# Design review: a minibinder for EndoA

The target was the mRNA interferase EndoA from Eubacteriales.

Target sequence: MEMELKKYDIVIADFGEDEFAGEQAGVRPCVIIQNNTGNKHSCTTIVMALTTKIKKLRQPTHFLLIPGSDNGLRQESMVLGECIRQISKERIIGKIGSVENTDDRSEIKRVYNANFGED

Starting binder sequence: MMALREFIEFLKREYGLTDPVEVGAHAVYYLWENRHAYSEEEHEAVRREVAELKRELAEALRAQGKTVEEVGLDRAFRILDRIVEEIVNQ

A model of the two together, with the target as the first chain:
Amino acid sequence: MEMELKKYDIVIADFGEDEFAGEQAGVRPCVIIQNNTGNKHSCTTIVMALTTKIKKLRQPTHFLLIPGSDNGLRQESMVLGECIRQISKERIIGKIGSVENTDDRSEIKRVYNANFGED
Amino acid sequence: MMALREFIEFLKREYGLTDPVEVGAHAVYYLWENRHAYSEEEHEAVRREVAELKRELAEALRAQGKTVEEVGLDRAFRILDRIVEEIVNQ
């Protein structure tokens, strides 16, 4: 498969079965957060998982992403800054869009930094 | 809940989405998200709809001179089949 991945792409990925409590499982949308040099040259990428189970709206690692023509989402989906995972590109079923909206990109960066950027 | 066929037609009509890989990704996610919403009476219909979708996407690729395998849609097809089996064996 010759899928070209870019940071901020929205992809559908298969995470498989849940073998351990709390890990993301099943089929879900993800946003690509790996830099594009890595996306071009690696067999893996780095994603934040999305969920339609909207809970804990005020948690600083969560961002409610609204469906848009750019991102390809069909339902409001929570970006989970605490659910960062390296995945094989083989888990990616296909791209459905890309986050082009600059405010949405800023919010994705914010939830990443809420999880990792404080010291 | 829309039936899968209705959802795929909605994507085509409202958004112009006809690319087989993109349609396949949407179909996998839609079927997964709605896998618990199928009644027993709907099991045969979902099998038929998935089979029809797979045929339509493969034919669209063939018209472009492409195979399912070369674009990675074969993986989407296997996942669709797995979800259907979960639905009918729930």
């Amino acid at each position: 498969m010759e899928m070209e991945l870019k940071k901020y792409d929205i992809v559908i990925a298969d995470f498989g079965e849940d073998e351990f409590a709390g890990e993301q499982a099943g089929v879900r949308p993800c946003v690509i957060i790996q830099n594009n040099t890595g996306n071009k040259h690696s067999c893996t990428t780095i994603v934040m998982a999305l969920t339609t189970k909207i809970k804990k709206l005020r948690q600083p690692t969560h961002f409610l992403l609204i469906p848009g023509s750019d991102n390809g989402l069909r339902q409001e989906s929570m970006v989970l800054g605490e659910c960062i995972r390296q995945i094989s590109k083989e888990r990616i079923i296909g791209k459905i869009g890309s986050v082009e909206n600059t405010d949405d990109r800023s919010e994705i960066k914010r939830v990443y930094n809420a999880n990792f950027g404080e010291d | 809940m829309m039936a899968l066929r209705e959802f795929i037609e909605f994507l085509k009509r409202e958004y112009g989405l006809t690319d087989p890989v993109e349609v396949g990704a949407h179909a996998v996610y839609y079927l997964w998200e709605n896998r618990h919403a199928y009644s027993e009476e709907e099991h045969e219909a979902v099998r038929r709809e998935v089979a029809e979708l797979k045929r339509e996407l493969a034919e669209a690729l063939r018209a472009q001179g492409k195979t399912v395998e070369e674009v990675g849609l074969d993986r989407a097809f296997r996942i669709l089949d797995r979800i259907v089996e979960e639905i009918v064996n729930q």

Every structure and binding outcome described here was computed rather than measured.

## Helix 2 and the arginines of helix 4

The first candidate made V21M and E33H in the binder's helix 2. Val21 had grazed target Ile93 and Gly94, and Glu33 had hydrogen-bonded to target Thr52. For binding, the pair was predicted to be detrimental. Met21 remained peripheral, while His33 rested against target Thr52 and hydrogen-bonded to Gln75. Binder Ala25 lost its contact with target Ile12, suggesting a less snug fit, and the starting design stayed in place.

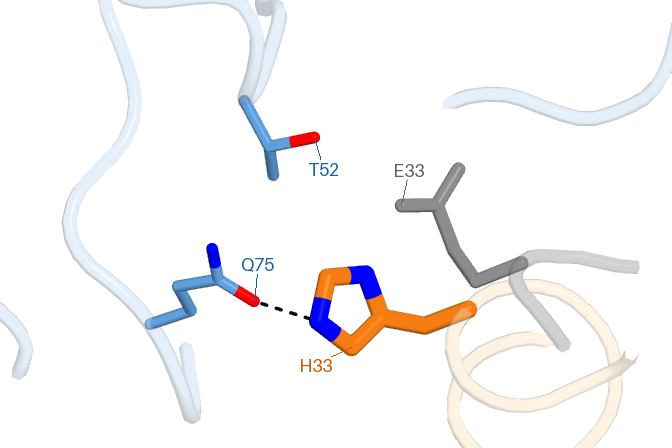
E33H beside target Thr52 and Gln75, with the old side chain gray, the new one orange and target residues blue. Here and below, any dashes link polar atoms that lie close in one sampled model; the text counts only contacts that most of the models share.

E22D shortened a helix 2 glutamate that had brushed target Lys95 and Ile96, and R82E replaced a helix 4 arginine that had formed a salt bridge with target Asp14. They were evaluated together, and the computed call was unfavorable. Asp22 only skimmed target Lys95, and Glu82 had no lasting contact. Replacing the aspartate's positive partner with another acid was a plausible cause.

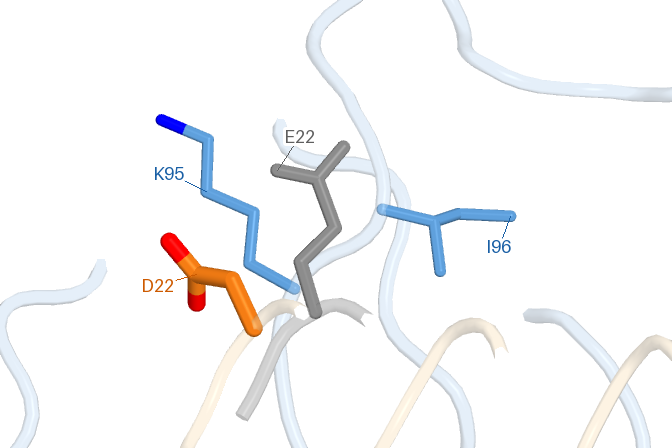
E22D with target Lys95 and Ile96.

H26N and E33S put smaller polar residues on helix 2, where His26 had lain against target Arg74 and Ile96 and Glu33 had bonded to target Thr52. Introduced into this binder, they were a predicted setback for binding. Asn26 kept only target Ile96, and Ser33 scarcely reached target Gln75. Binder Tyr29 gained contacts with target Leu73 and the Arg74 backbone, apparently too little to offset the shorter side chains.

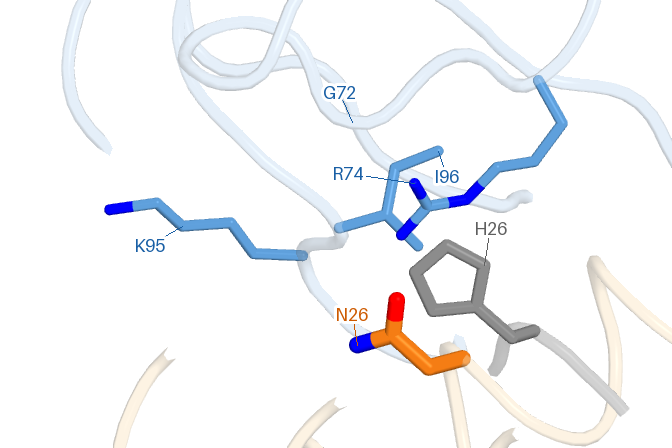
H26N among target Gly72, Arg74, Lys95 and Ile96.

V28Y and R75Y placed tyrosines on helices 2 and 4. Val28 had nestled against target Val27 and Ile93, while Arg75 had leaned on target Glu90 and hydrogen-bonded to its backbone. The predicted affinity class was severely compromised. The binder could not be placed reliably, so there were no contacts to interpret, although a large ring may have overfilled the valine's space.

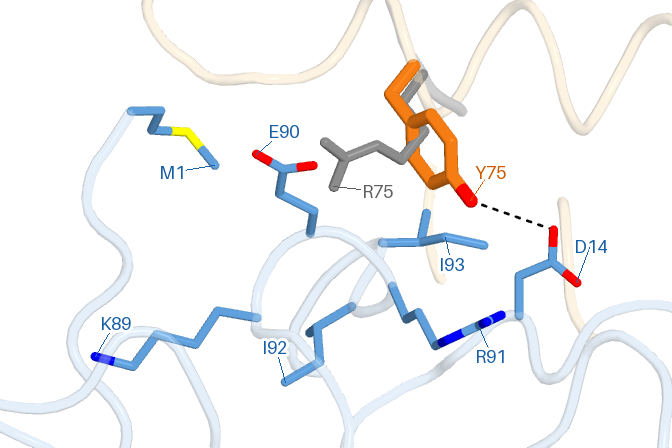
R75Y near target Asp14 and the stretch from Lys89 to Ile93.

E22M replaced the helix 2 glutamate at the edge of target Lys95 and Ile96. After this change, modelled affinity was about the same. Met22 settled against target Ile96, a reasonable hydrophobic match, while binder Tyr29 lost contact with target Arg28. The gain and loss may have balanced, and the starting sequence remained the best design so far.

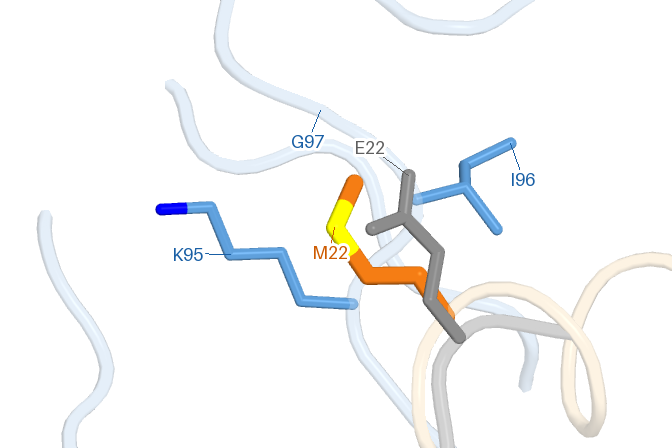
E22M alongside target Lys95, Ile96 and Gly97.

## Helix 4 and the surface around target Asp14 and Ile93

V21I enlarged the helix 2 valine bordering target Ile93 and Gly94, and R82L replaced the arginine paired with target Asp14. For binding, the combination was computed to be detrimental. Neither new side chain held a steady contact. Leucine cannot form a salt bridge, so suspicion again fell on the lost charge pair, though V21I could have contributed.

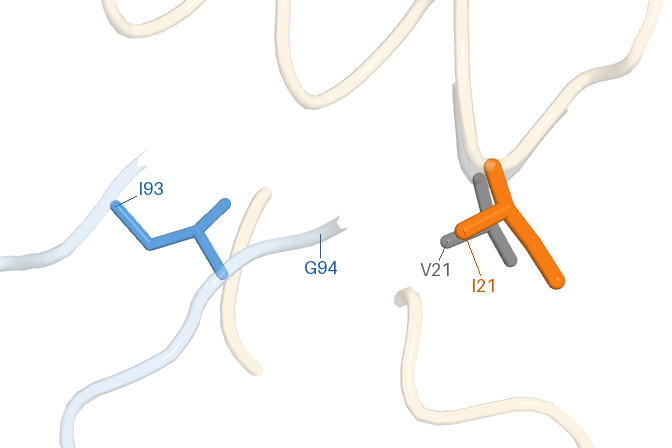
V21I with target Ile93 and Gly94.

The next candidate combined F10L in helix 1 with A76Q and R82Q in helix 4. Phe10 had lacked a stable target contact, Ala76 had grazed target Ile93, and Arg82 had paired with target Asp14. The predicted call on binding was unfavorable. Gln76 lay against target Ile93 and hydrogen-bonded to its backbone, but Leu10 and Gln82 found no steady partners. The new bond probably could not make up for the missing salt bridge and reduced helix 2 packing against target Ile12 and Val27.

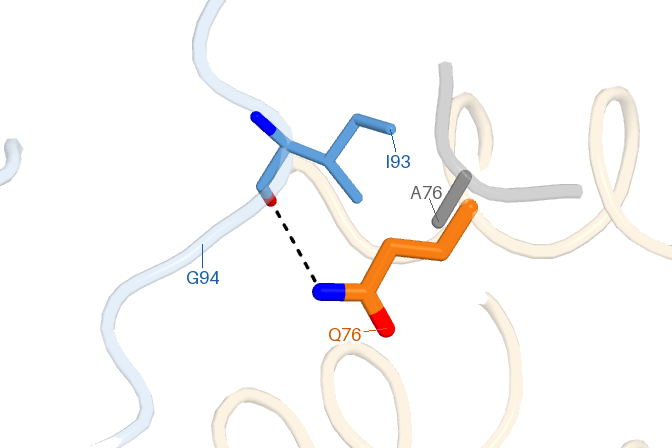
A76Q next to target Ile93 and Gly94.

R75Y was then made alone, replacing the arginine that had engaged target Glu90. In this binder it was predicted to be a neutral change, and it was not kept. Tyr75 lay across target Arg91 and Ile93, seemingly a fair exchange for the old contacts. This pointed to V28Y, alone or in combination, as the source of the earlier pair's large loss.

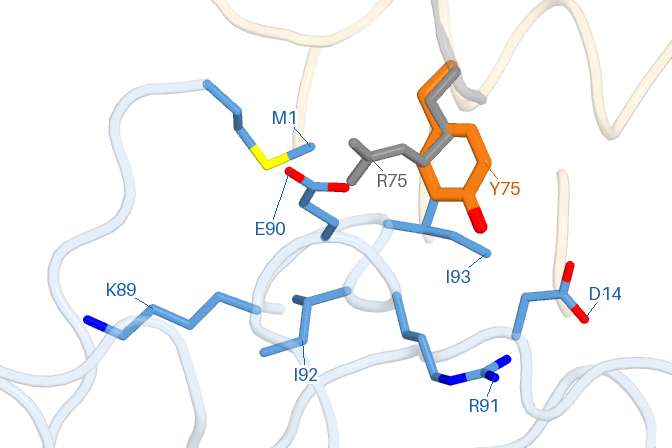
R75Y with target Glu90, Arg91, Ile93 and their neighbors.

H26W and W32L in helix 2 came with I79K in helix 4. His26 had contacted target Arg74 and Ile96, and Ile79 target Asp14 and Ile93. Trp32 had covered target Gly26 and Val27, hydrogen-bonding to the latter's backbone. Computed affinity was heavily compromised, and no dependable bound arrangement emerged. Added bulk, a lost indole bond and a charge beside hydrophobic surface were all possible causes that could not be separated.

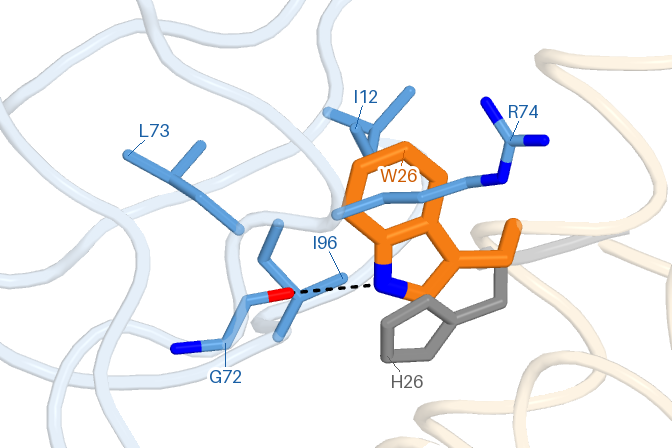
H26W amid target Ile12, Gly72, Leu73, Arg74 and Ile96.

R75E reversed the charge of the binder residue lying against target Glu90. Afterward, predicted affinity was lower. Glu75 made no persistent contact, as might follow from repulsion between two carboxylates.

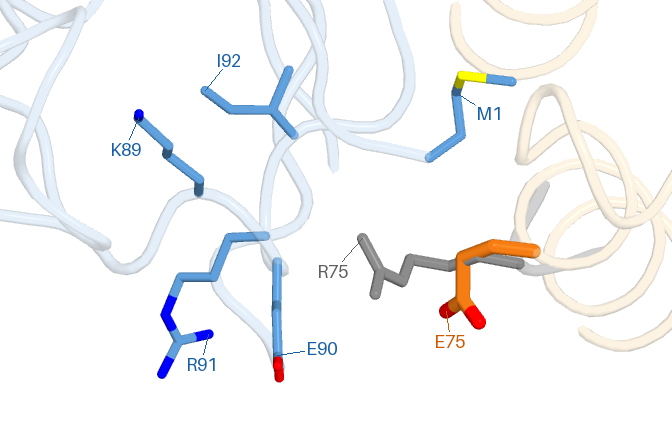
R75E near target Lys89, Glu90, Arg91 and Ile92.

R75H exchanged the same partner of target Glu90 for histidine. For binding, this was modelled as neutral, leaving the starting sequence the best design so far. His75 only skimmed the target from Glu90 to Ile93, which suggested that the arginine's backbone hydrogen bond was dispensable.

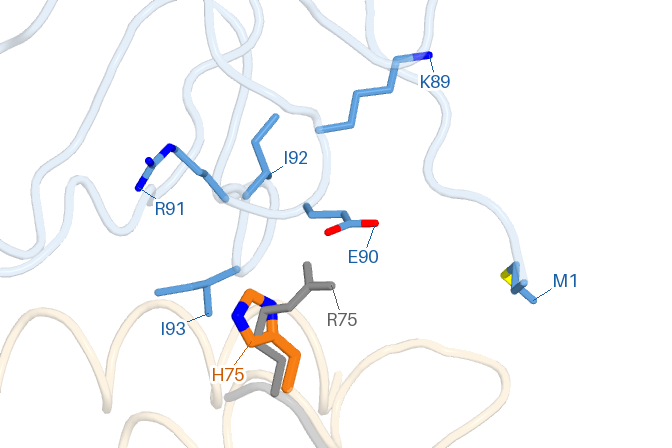
R75H along the target stretch from Lys89 to Ile93.

I79V trimmed a helix 4 isoleucine that had pressed against target Asp14 and Ile93. It was evaluated for binding, and the computed call was favorable, making this candidate the best design so far. Val79 kept target Ile93 but no longer leaned on Asp14. It may have preserved the useful hydrophobic contact while giving the aspartate more room for water or for binder Arg82.

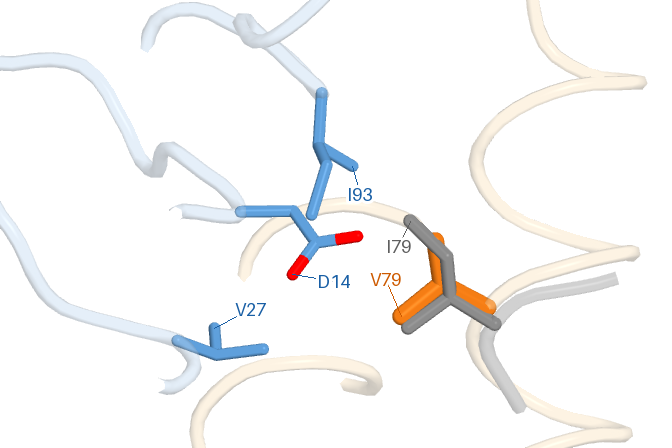
I79V with target Asp14, Val27 and Ile93.

## The binder's loops and the contact with target Ile96

L17W and V71F changed binder loops, accompanied by E22M in helix 2. Leu17 had no steady target contact, Val71 had just reached target Met1, and Glu22 had brushed target Lys95 and Ile96. Introduced together, they were a predicted improvement for binding, and all were carried forward with I79V. Phe71 packed against target Met1 and Met22 against target Ile96, while Trp17 found no regular partner. Added hydrophobic contact was the likely benefit, but no single change could be credited.

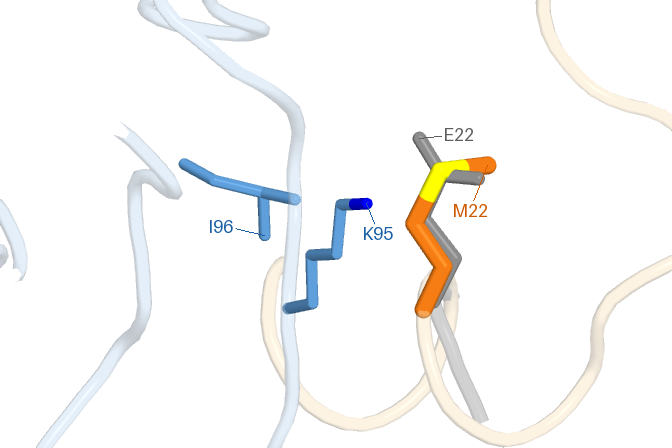
E22M beside target Lys95 and Ile96.

H26D and V28D put acids on helix 2, where His26 had met target Arg74 and Ile96 and Val28 had met target Val27 and Ile93. The expected affinity class was severely compromised, with no trustworthy placement of the binder. Burying carboxylates against hydrophobic side chains is costly, which probably explained the result.

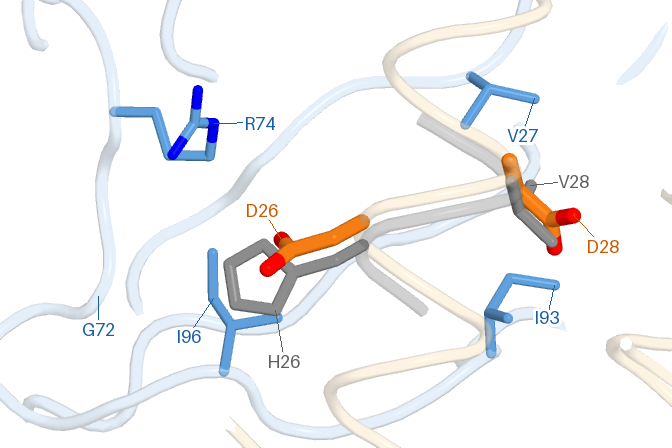
H26D and V28D laid onto the earlier design's pose, near target Val27, Arg74, Ile93 and Ile96.

## Helices 1 and 2 around target Arg74 and Val27

F10Y, H26D and R75A were made together. In the best design so far, Phe10 and His26 rested on target Arg74, His26 also met target Ile96, and Arg75 formed a salt bridge with target Glu90. After these changes, computed affinity was lower. Asp26 gained a salt bridge to target Arg74 but lost target Ile96, Tyr10 merely grazed that arginine, and Ala75 had no stable contact. The new charge pair apparently did not repay the combined losses.

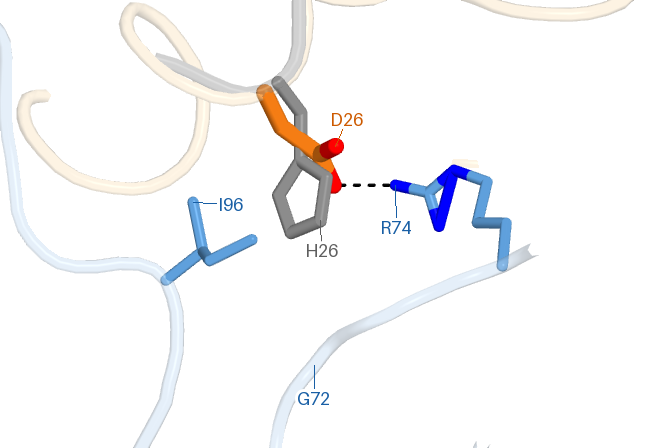
H26D with target Gly72, Arg74 and Ile96.

Y15W enlarged a helix 1 aromatic residue that had lightly touched target Gly72. For binding, it was predicted to be neutral and was not adopted. Trp15 only brushed target Arg74, and binder His26 lost its packing against that residue. In this setting, the larger ring seemed to add little useful surface.

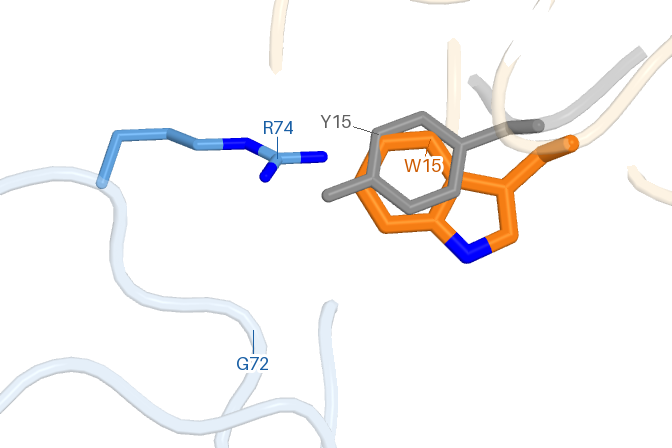
Y15W near target Gly72 and Arg74.

Y29K and E33A altered helix 2, where Tyr29 had sat against target Ile12, Arg28 and Pro29, and Glu33 now only skirted target Thr52 and Gln75. The modelled call on binding was strongly unfavorable. Lys29 still reached target Ile12 and Pro29, Ala33 held no steady contact, and binder Ala25 lost target Ile93. A flexible, charged lysine was probably a poor substitute for a ring on this largely nonpolar patch, though its effect was not isolated.

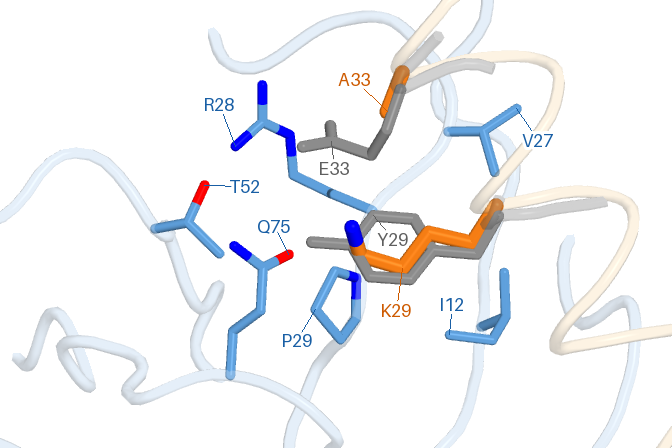
Y29K and E33A with target Ile12, Arg28, Pro29, Thr52 and Gln75.

Y15W was next paired with W17L, which restored the original loop leucine. Tyr15 had grazed target Gly72, and Trp17 had no lasting target contact. Introduced into this binder, the pair was a predicted improvement and was kept. Trp15 now lay against target Gly68, Ser69 and Gly72, a loop whose small residues can let a flat ring approach closely. Binder His26 traded target Arg74 for Gly72 and a hydrogen bond to the Ile96 backbone, while binder Tyr30 took over from Phe10 against target Arg74. Leu17 itself had no steady contact. Because Y15W alone had been neutral, the smaller loop residue may have helped indirectly by letting Trp15 settle.

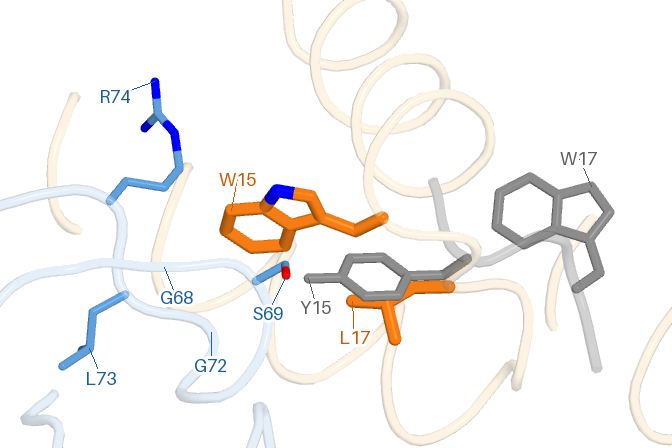
Y15W and W17L, with the old binder laid onto the new pose, near target Gly68, Ser69, Gly72 and Arg74.

W32Y changed the helix 2 tryptophan that had rested on target Val27. The predicted affinity class was essentially unaltered, and Trp32 was retained. Tyr32 covered target Gly26 and Val27, suggesting that either aromatic ring could serve there.

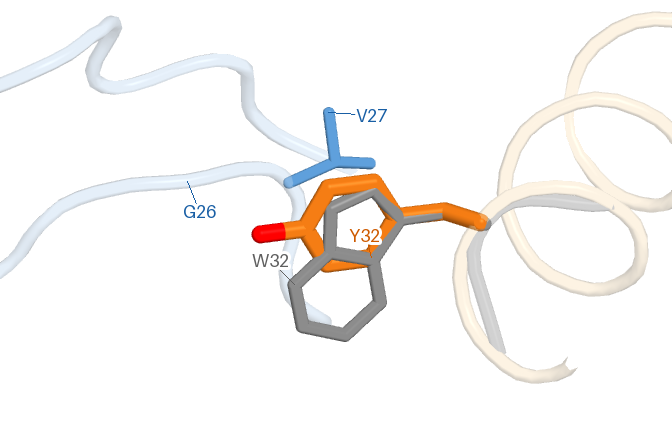
W32Y beside target Gly26 and Val27.

## The whole interface

The best design overall carried Y15W, E22M, V71F and I79V. It was predicted to bind far better than the starting design, and its interface was modelled with confidence.

Final binder sequence: MMALREFIEFLKREWGLTDPVMVGAHAVYYLWENRHAYSEEEHEAVRREVAELKRELAEALRAQGKTVEEFGLDRAFRVLDRIVEEIVNQ

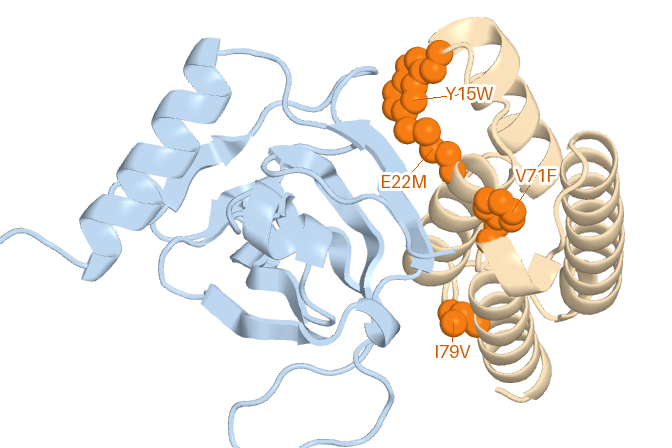
The final complex, with the target pale blue, the binder pale orange and side chains that differ from the start as orange spheres.

The predictions favored a largely hydrophobic and aromatic face on binder helix 2. This meant compact Ala25 and Val28 against target Gly94 and Ile93, Tyr29 against target Ile12 and Pro29, and tryptophan or tyrosine at position 32 over target Val27. Binder His26 combined packing with a bond to the backbone of target Ile96. Binder Phe7, Tyr30 and Glu33 surrounded target Arg74, with the glutamate forming a salt bridge.

On helix 4, the predictions preferred valine to isoleucine at position 79 and supported keeping Arg82 opposite target Asp14. Binder position 75 accepted arginine, tyrosine or histidine. At the edges, the favored combinations were Trp15 with Leu17, placing the indole on the target loop around Gly68, and Met22 with Phe71, covering target Ile96 and Met1.

The predictions argued against glutamate at binder position 75. They also disfavored candidates that removed Arg82, replaced His26 or Glu33, put bulk or charge at position 28, or put lysine at position 29, although each of these was tested only alongside other changes.